User: The target is a DUF3592 domain-containing protein from Pseudomonas.

Target sequence: MSDAWKIIGFLLVAAASIYYARVHTEIEQDWPRTQAVVTGMKVTSSKDRRDRREYTATLLYSYEANGTHHSAVNLSTPFSRESSAEDAARRYPVGTKLEIAYDPERPDRSHVVQPGFSSAIQL

Starting minibinder: SKEYYEYQALLELREISKDALDLVERLLEEGVPAPPEAEELKRKLEDFIDAISPERFAKVVKAAIKLMEAA

Co-folded model of the target and the binder:
């Protein structure tokens, strides 16, 4: 049978091995955690590098760190279908409380600790 | 947190999975004889790419192993 199918399978298994090794050996910084409140949620779309449409839920939230008030934006992981992004957005209506971790040297930098979020974006 | 960094790694796997899906689709379009495991892998890749999670990627890996064994 074609070696091409074996090569595809091998590359995916190799990627998995690297991923699991990375997750088990990654050094987690000891960022403090606090409670944030969702202040907004919006589904947006963009195109990936392959010109395929994808969707994200953009989460706005606010929190207090070291006596100062901060606002931040975080993106969900991308979805291929708009309905999937809308389902994710419905889990976090305005007023929802969530846990975030913030950089103690730069408290305006934060990320959501719950699964399903990919990055913090500062405006 | 460990969950945040896990999802950063899953994003990288999503891009690799898109490349793998493109290759699967090209082989099918070119008429390369395909075991049934190739269609299963295609579906698992599409599901993972749609919404990343550790559980969905585990299904991709299982399908990939079955394909390697069948091919």
């Amino acid at each position: 049978m074609s070696d091409a199918w074996k090569i595809i399978g091998f590359l995916l298994v190799a990627a998995a091995s690297i991923y699991y090794a990375r997750v088990h050996t990654e050094i987690e910084q000891d960022w403090p955690r606090t409670q944030a409140v969702v202040t907004g949620m919006k589904v947006t779309s963009s195109k990936d590098r392959r010109d395929r449409r994808e969707y994200t839920a953009t989460l706005l939230y606010s929190y207090e760190a070291n006596g100062t008030h901060h606002s931040a934006v975080n993106l969900s992981t991308p979805f291929s279908r708009e309905s999937s992004a809308e389902d994710a957005a419905r889990r976090y209506p305005v007023g929802t409380k969530l846990e975030i971790a913030y950089d103690p040297e730069r408290p305006d930098r934060s990320h959501v600790v719950q699964p399903g979020f990919s990055s913090a974006i500062q405006l | 947190s460990k969950e945040y960094y896990e999802y950063q790694a899953l994003l990288e796997l999503r891009e690799i999975s898109k490349d793998a899906l493109d290759l699967v689709e090209r082989l099918l379009e070119e008429g390369v004889p395909a075991p049934p495991e190739a269609e299963e892998l295609k579906r698992k890749l599409e599901d993972f790419i749609d919404a990343i999670s550790p559980e969905r990627f585990a299904k991709v890996v299982k399908a990939a192993i079955k394909l390697m064994e069948a091919a």

All structures and binding effects here are computed, not measured.

The first round changes the binder's A to F at position 9 and A to Q at position 71. What happens?

Expert: Predicted affinity holds steady, so the starting design remains the parent sequence. In the first helix, F9 keeps alanine's contact with target Y19 and also reaches R22, V23 and E26. At the binder's tip, Q71 only grazes target K6, against which alanine rested. The two effects may cancel, or both may be small.

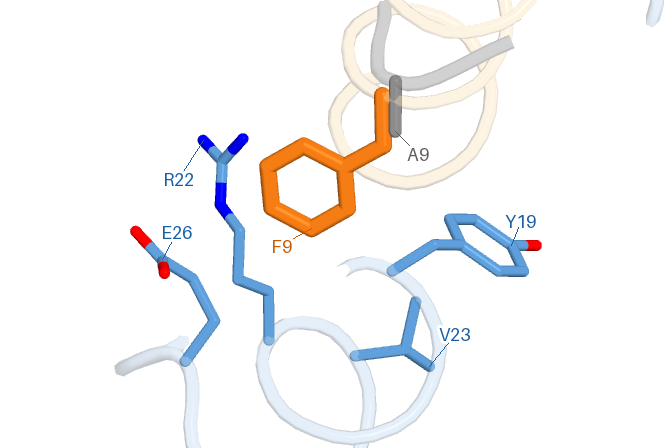
A to F at position 9 beside target Y19, R22, V23 and E26, with the old side chain gray, the new orange and target residues blue. Here and below, any dashes link polar atoms that lie close in one sampled model; the description keeps to bonds found in a majority of the models.

User: What about Y to N at position 7 and L to F at position 13?

Expert: The pair scores level with the parent sequence and is dropped. N7 trades ring packing against target T77, P115 and G116 for a hydrogen bond to the F117 backbone. F13 keeps target A15 but leaves Y19 for L12 and A16.

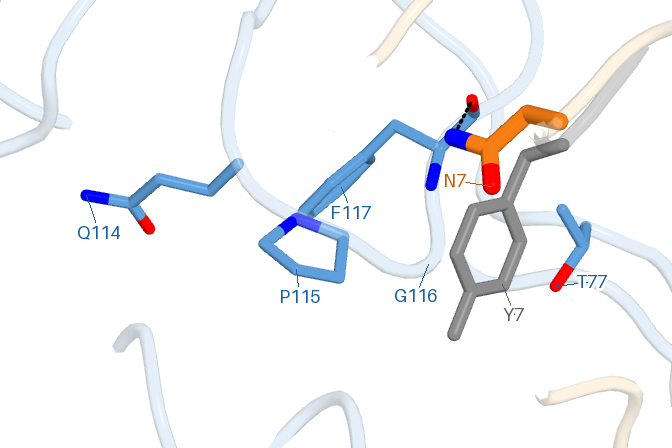
Y to N at position 7, near target T77, P115, G116 and F117.

User: And E to D at position 6 with A to E at position 64?

Expert: Predicted affinity falls sharply, and no reliable complex emerges. Binder E6 hydrogen-bonded to target Y19, while A64 fitted against target G9 and L12. A charged side chain in that snug, nonpolar spot is a plausible cause, though shortening residue 6 may contribute.

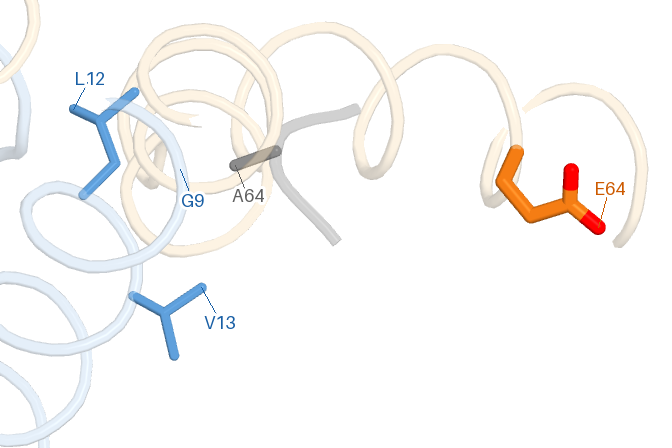
A to E at position 64, overlaid on the parent's pose beside target G9, L12 and V13.

User: Next, P to E at position 33, A to G at position 34 and A to L at position 38?

Expert: Together they are predicted to be harmless, but are not kept. All three border target W5. The hydrogen bond from residue 33 survives, as it uses the backbone. G34 loses most of alanine's contact, while L38 and binder V32 lie against the tryptophan.

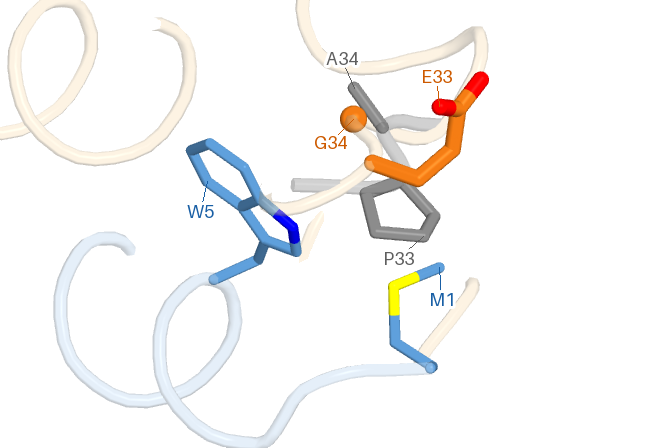
P to E at position 33 and A to G at position 34, near target M1 and W5.

User: How about E to I at position 6, L to V at position 41 and I to L at position 49?

Expert: This is a far poorer predicted binder, with no dependable placement on the target. Isoleucine cannot make glutamate's hydrogen bond to target Y19, and valine may fall short of target L12, which L41 touched. Binder I49 bonded to target S80 through its backbone. The blame cannot be pinned on one mutation.

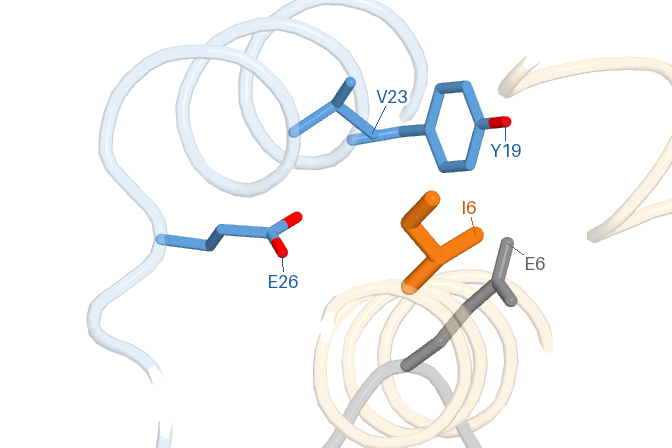
E to I at position 6, with target Y19, V23 and E26.

User: What does A to E at position 51 do?

Expert: Predicted affinity is about the same, and the parent sequence stays. This loop residue still touches target F79 and adds a salt bridge to R91. The charge pair may only repay the cost of shedding water.

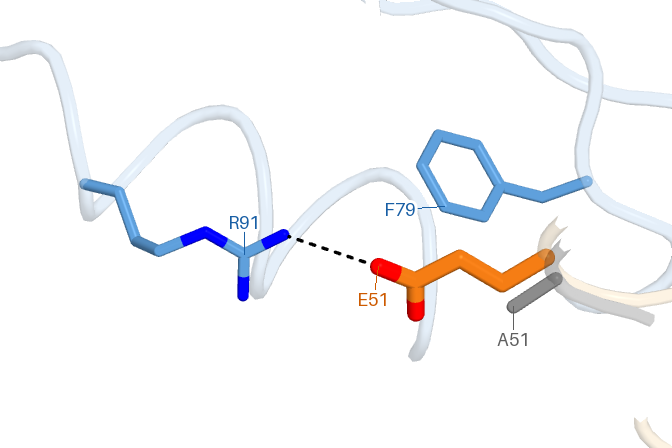
A to E at position 51, beside target F79 and R91.

User: And E to N at position 6?

Expert: It scores alongside the parent sequence and is not adopted. N6 gives up the hydrogen bond to target Y19 and touches V23 instead. That bond therefore seems dispensable, and its loss alone is unlikely to explain rounds 3 and 5.

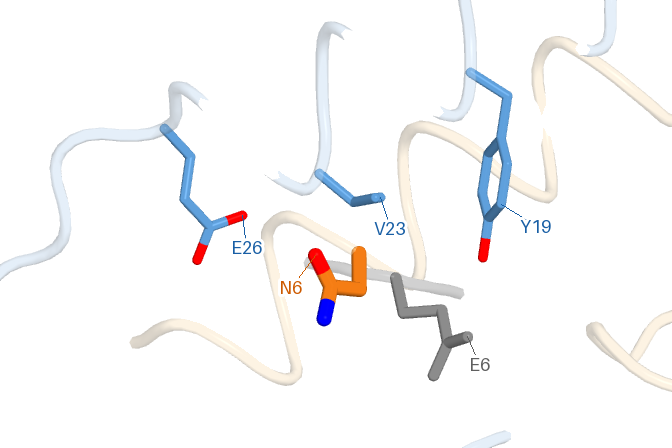
E to N at position 6, near target Y19, V23 and E26.

User: What of Q to L at position 8, E to N at position 15 and S to R at position 17?

Expert: The variant is predicted to bind much more weakly, and its position is uncertain. Leucine cannot reproduce Q8's hydrogen bond to the backbone of target S118. N15 removes a negative charge near target R49 and R50, and R17 puts a bulky charge where serine brushed target L12. Any of these could matter.

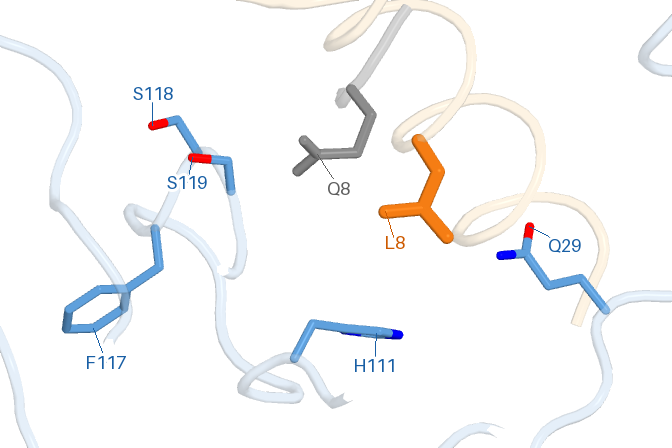
Q to L at position 8, with target H111, F117, S118 and S119.

User: Then A to L at position 9, S to A at position 17 and L to E at position 27?

Expert: Predicted affinity rises, and this becomes the parent sequence. L9 extends from target Y19 to R22 and V23. A17 makes no lasting target contact, and E27 lies against target A4 and W5 as leucine did. Broader packing or alanine's preference for helices could help, but neither is isolated.

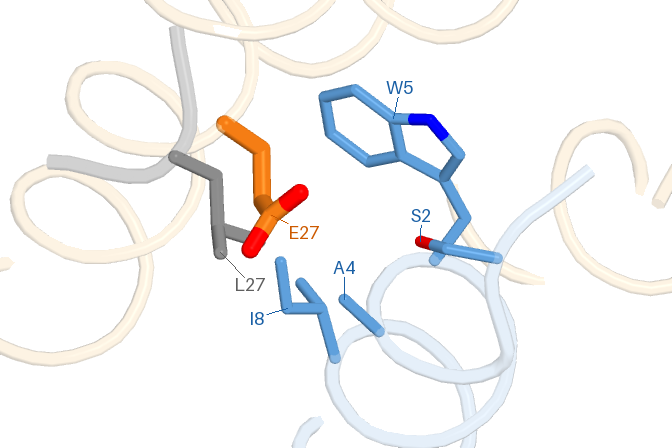
L to E at position 27, beside target A4, W5 and I8.

User: What follows from Y to F at position 7 and L to A at position 9?

Expert: The pair scores below the parent sequence and is discarded. F7 shifts from target P115 and G116 to T77 and S118, while A9 keeps only target Y19. This fits a useful role for leucine's reach, although the ring's shift could also be responsible.

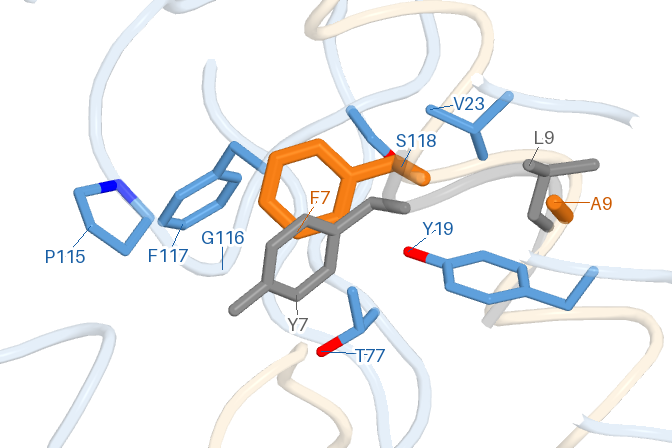
Y to F at position 7 and L to A at position 9, with target Y19, V23, T77, P115 and S118.

User: And E to K at position 69?

Expert: It gives a better predicted binder and is carried forward. Neither side chain at this third-helix position has a stable target contact, so the contacts do not explain the gain.

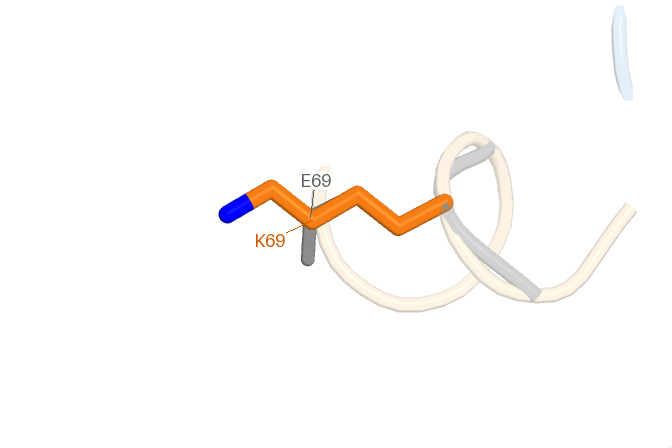
E to K at position 69, with no target residue close enough to show.

User: How about L to I at position 13, L to M at position 23 and A to E at position 51?

Expert: The combination is predicted to bind more tightly and becomes the parent sequence. I13 retains target A15 and Y19, M23 retains target I8, and E51 again pairs with target R91. Binder E15 gains a backbone hydrogen bond with target R50, and binder I16 reaches target L11. Since E51 alone was neutral earlier, subtle repacking by the other mutations may contribute.

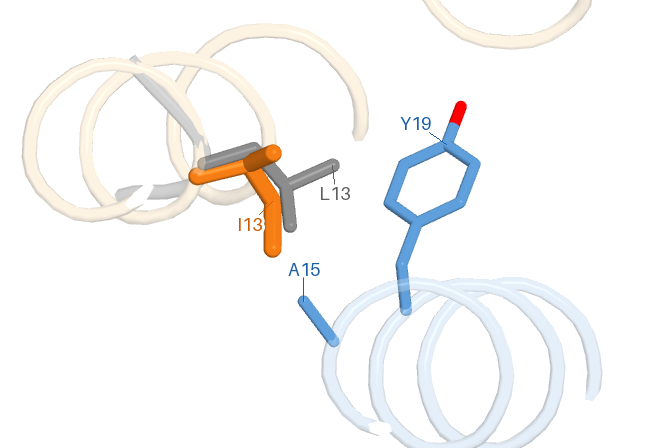
L to I at position 13, beside target A15 and Y19.

User: What about E to G at position 27 and F to Q at position 57?

Expert: They score far below the parent sequence, leaving no trustworthy bound structure. Glycine removes the side chain lying against target A4 and W5 and may loosen the helix. Glutamine puts a polar group where a ring covered target A16 and Y19. Either loss could be costly.

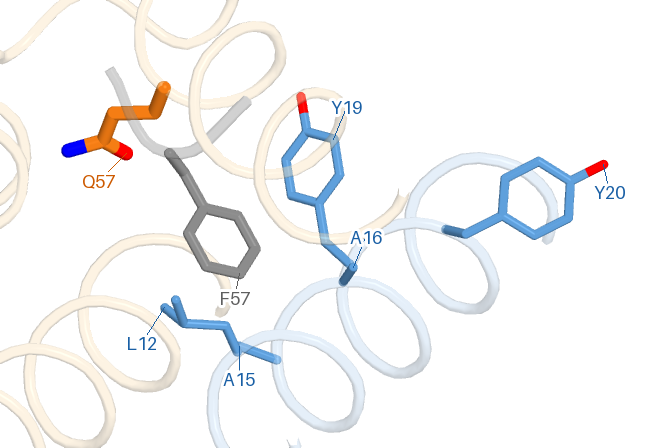
F to Q at position 57, with target L12, A15, A16, Y19 and Y20.

User: And I to V at position 16?

Expert: The mutation is predicted to be harmless, though it is not kept. The smaller valine holds target L11 but loses A15, suggesting that this contact contributes little.

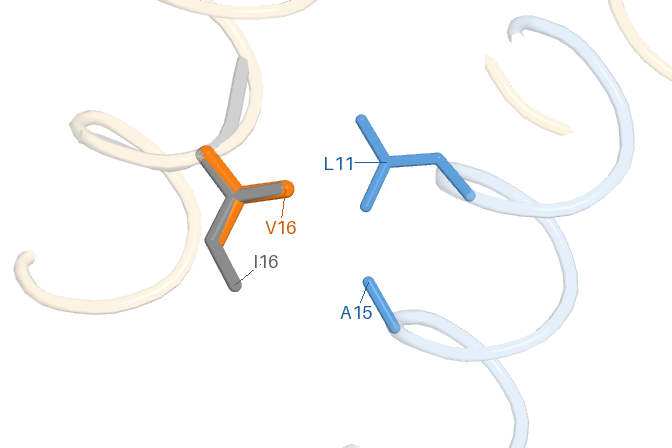
I to V at position 16, near target L11 and A15.

User: What does L to K at position 10 do?

Expert: Predicted affinity barely moves, so the parent sequence stands. The side chain switches from target Y19 to T77, while binder Y7 leaves target P115 and G116 to bond with the S76 backbone. This region seems to allow alternative arrangements.

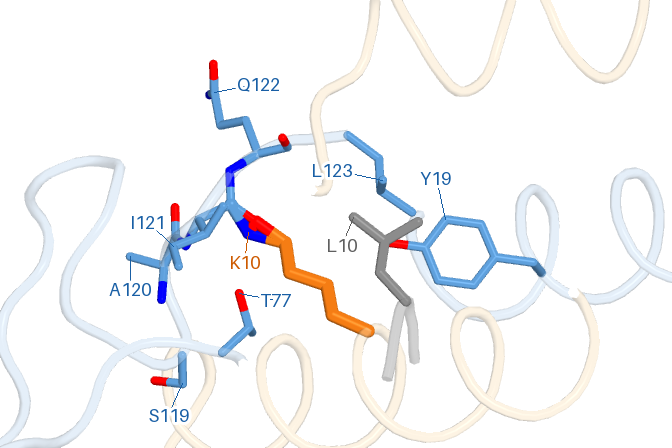
L to K at position 10, with target Y19, T77 and S119 through L123.

User: How about E to S at position 6 and K to L at position 44?

Expert: The pair is predicted to be helpful, and both enter the parent sequence. S6 preserves the hydrogen bond to target Y19 without a charge, while residue 44 has no persistent target contact before or after. Elsewhere, binder K2 gains target V23, but binder E12 loses its salt bridge to target R22. These mixed changes leave the cause unclear.

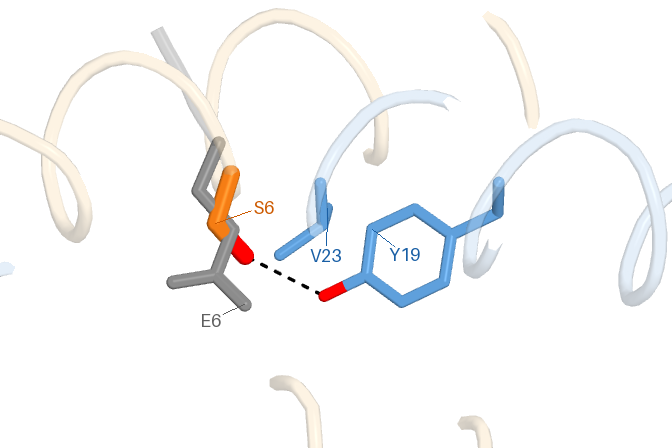
E to S at position 6, beside target Y19 and V23.

User: And M to Q at position 68?

Expert: Predicted affinity falls, so methionine stays. M68 rests against target G9 and F10, whereas glutamine keeps only G9. The side chains are similar in length, suggesting that the aromatic ring prefers a nonpolar partner.

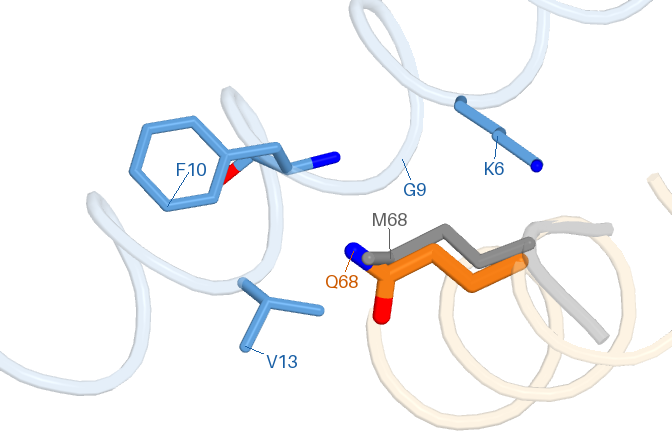
M to Q at position 68, near target K6, G9, F10 and V13.

User: Which design comes out best?

Expert: The one from round 16, a far better predicted binder than the start, with a confidently modelled interface. It combines the mutations of rounds 9, 11, 12 and 16.

Final sequence: SKEYYSYQLLLEIREIAKDALDMVERELEEGVPAPPEAEELKRLLEDFIDEISPERFAKVVKAAIKLMKAA

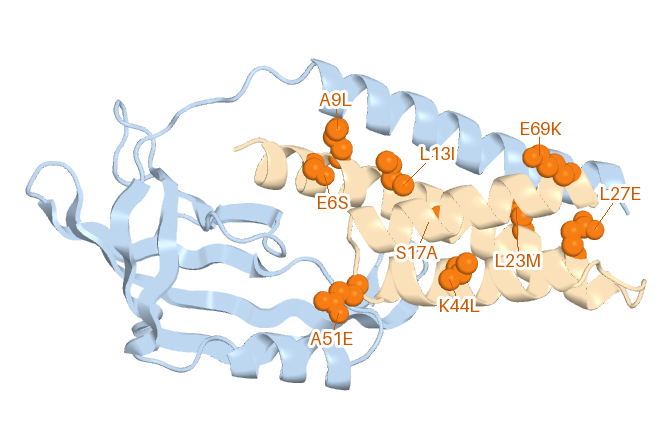
The final complex, with the target pale blue, the binder pale orange and side chains that differ from the start as orange spheres.

User: What does this target want from a binder?

Expert: The predictions favor nonpolar cover along the target helix from W5 to Y19. Binder V24, L28, P35 and L67 surround target W5, while binder A20, L41, L45, V60 and the small A64 meet target L12. Binder L9, I13 and F57 gather at target Y19. The clearest single-mutation evidence supports nonpolar M68 against target F10.

The modelled interface also matches charges, though these pairs are not tested individually. Binder R14 and K18 face target E54 and D48, and binder E15, D19 and D22 face the patch formed by target R50 and R52. Binder D50 pairs with target R81.

Binder position 6 accepts serine or asparagine, and positions 10, 16 and 51 allow some variation. The predictions argue against polar glutamine at 68. Less certainly, because these mutations came in groups, they disfavor bulky charges at 17 or 64, glycine at 27, smaller side chains at 9 or 41, and losing the hydrogen bond at 8 or the ring at 57.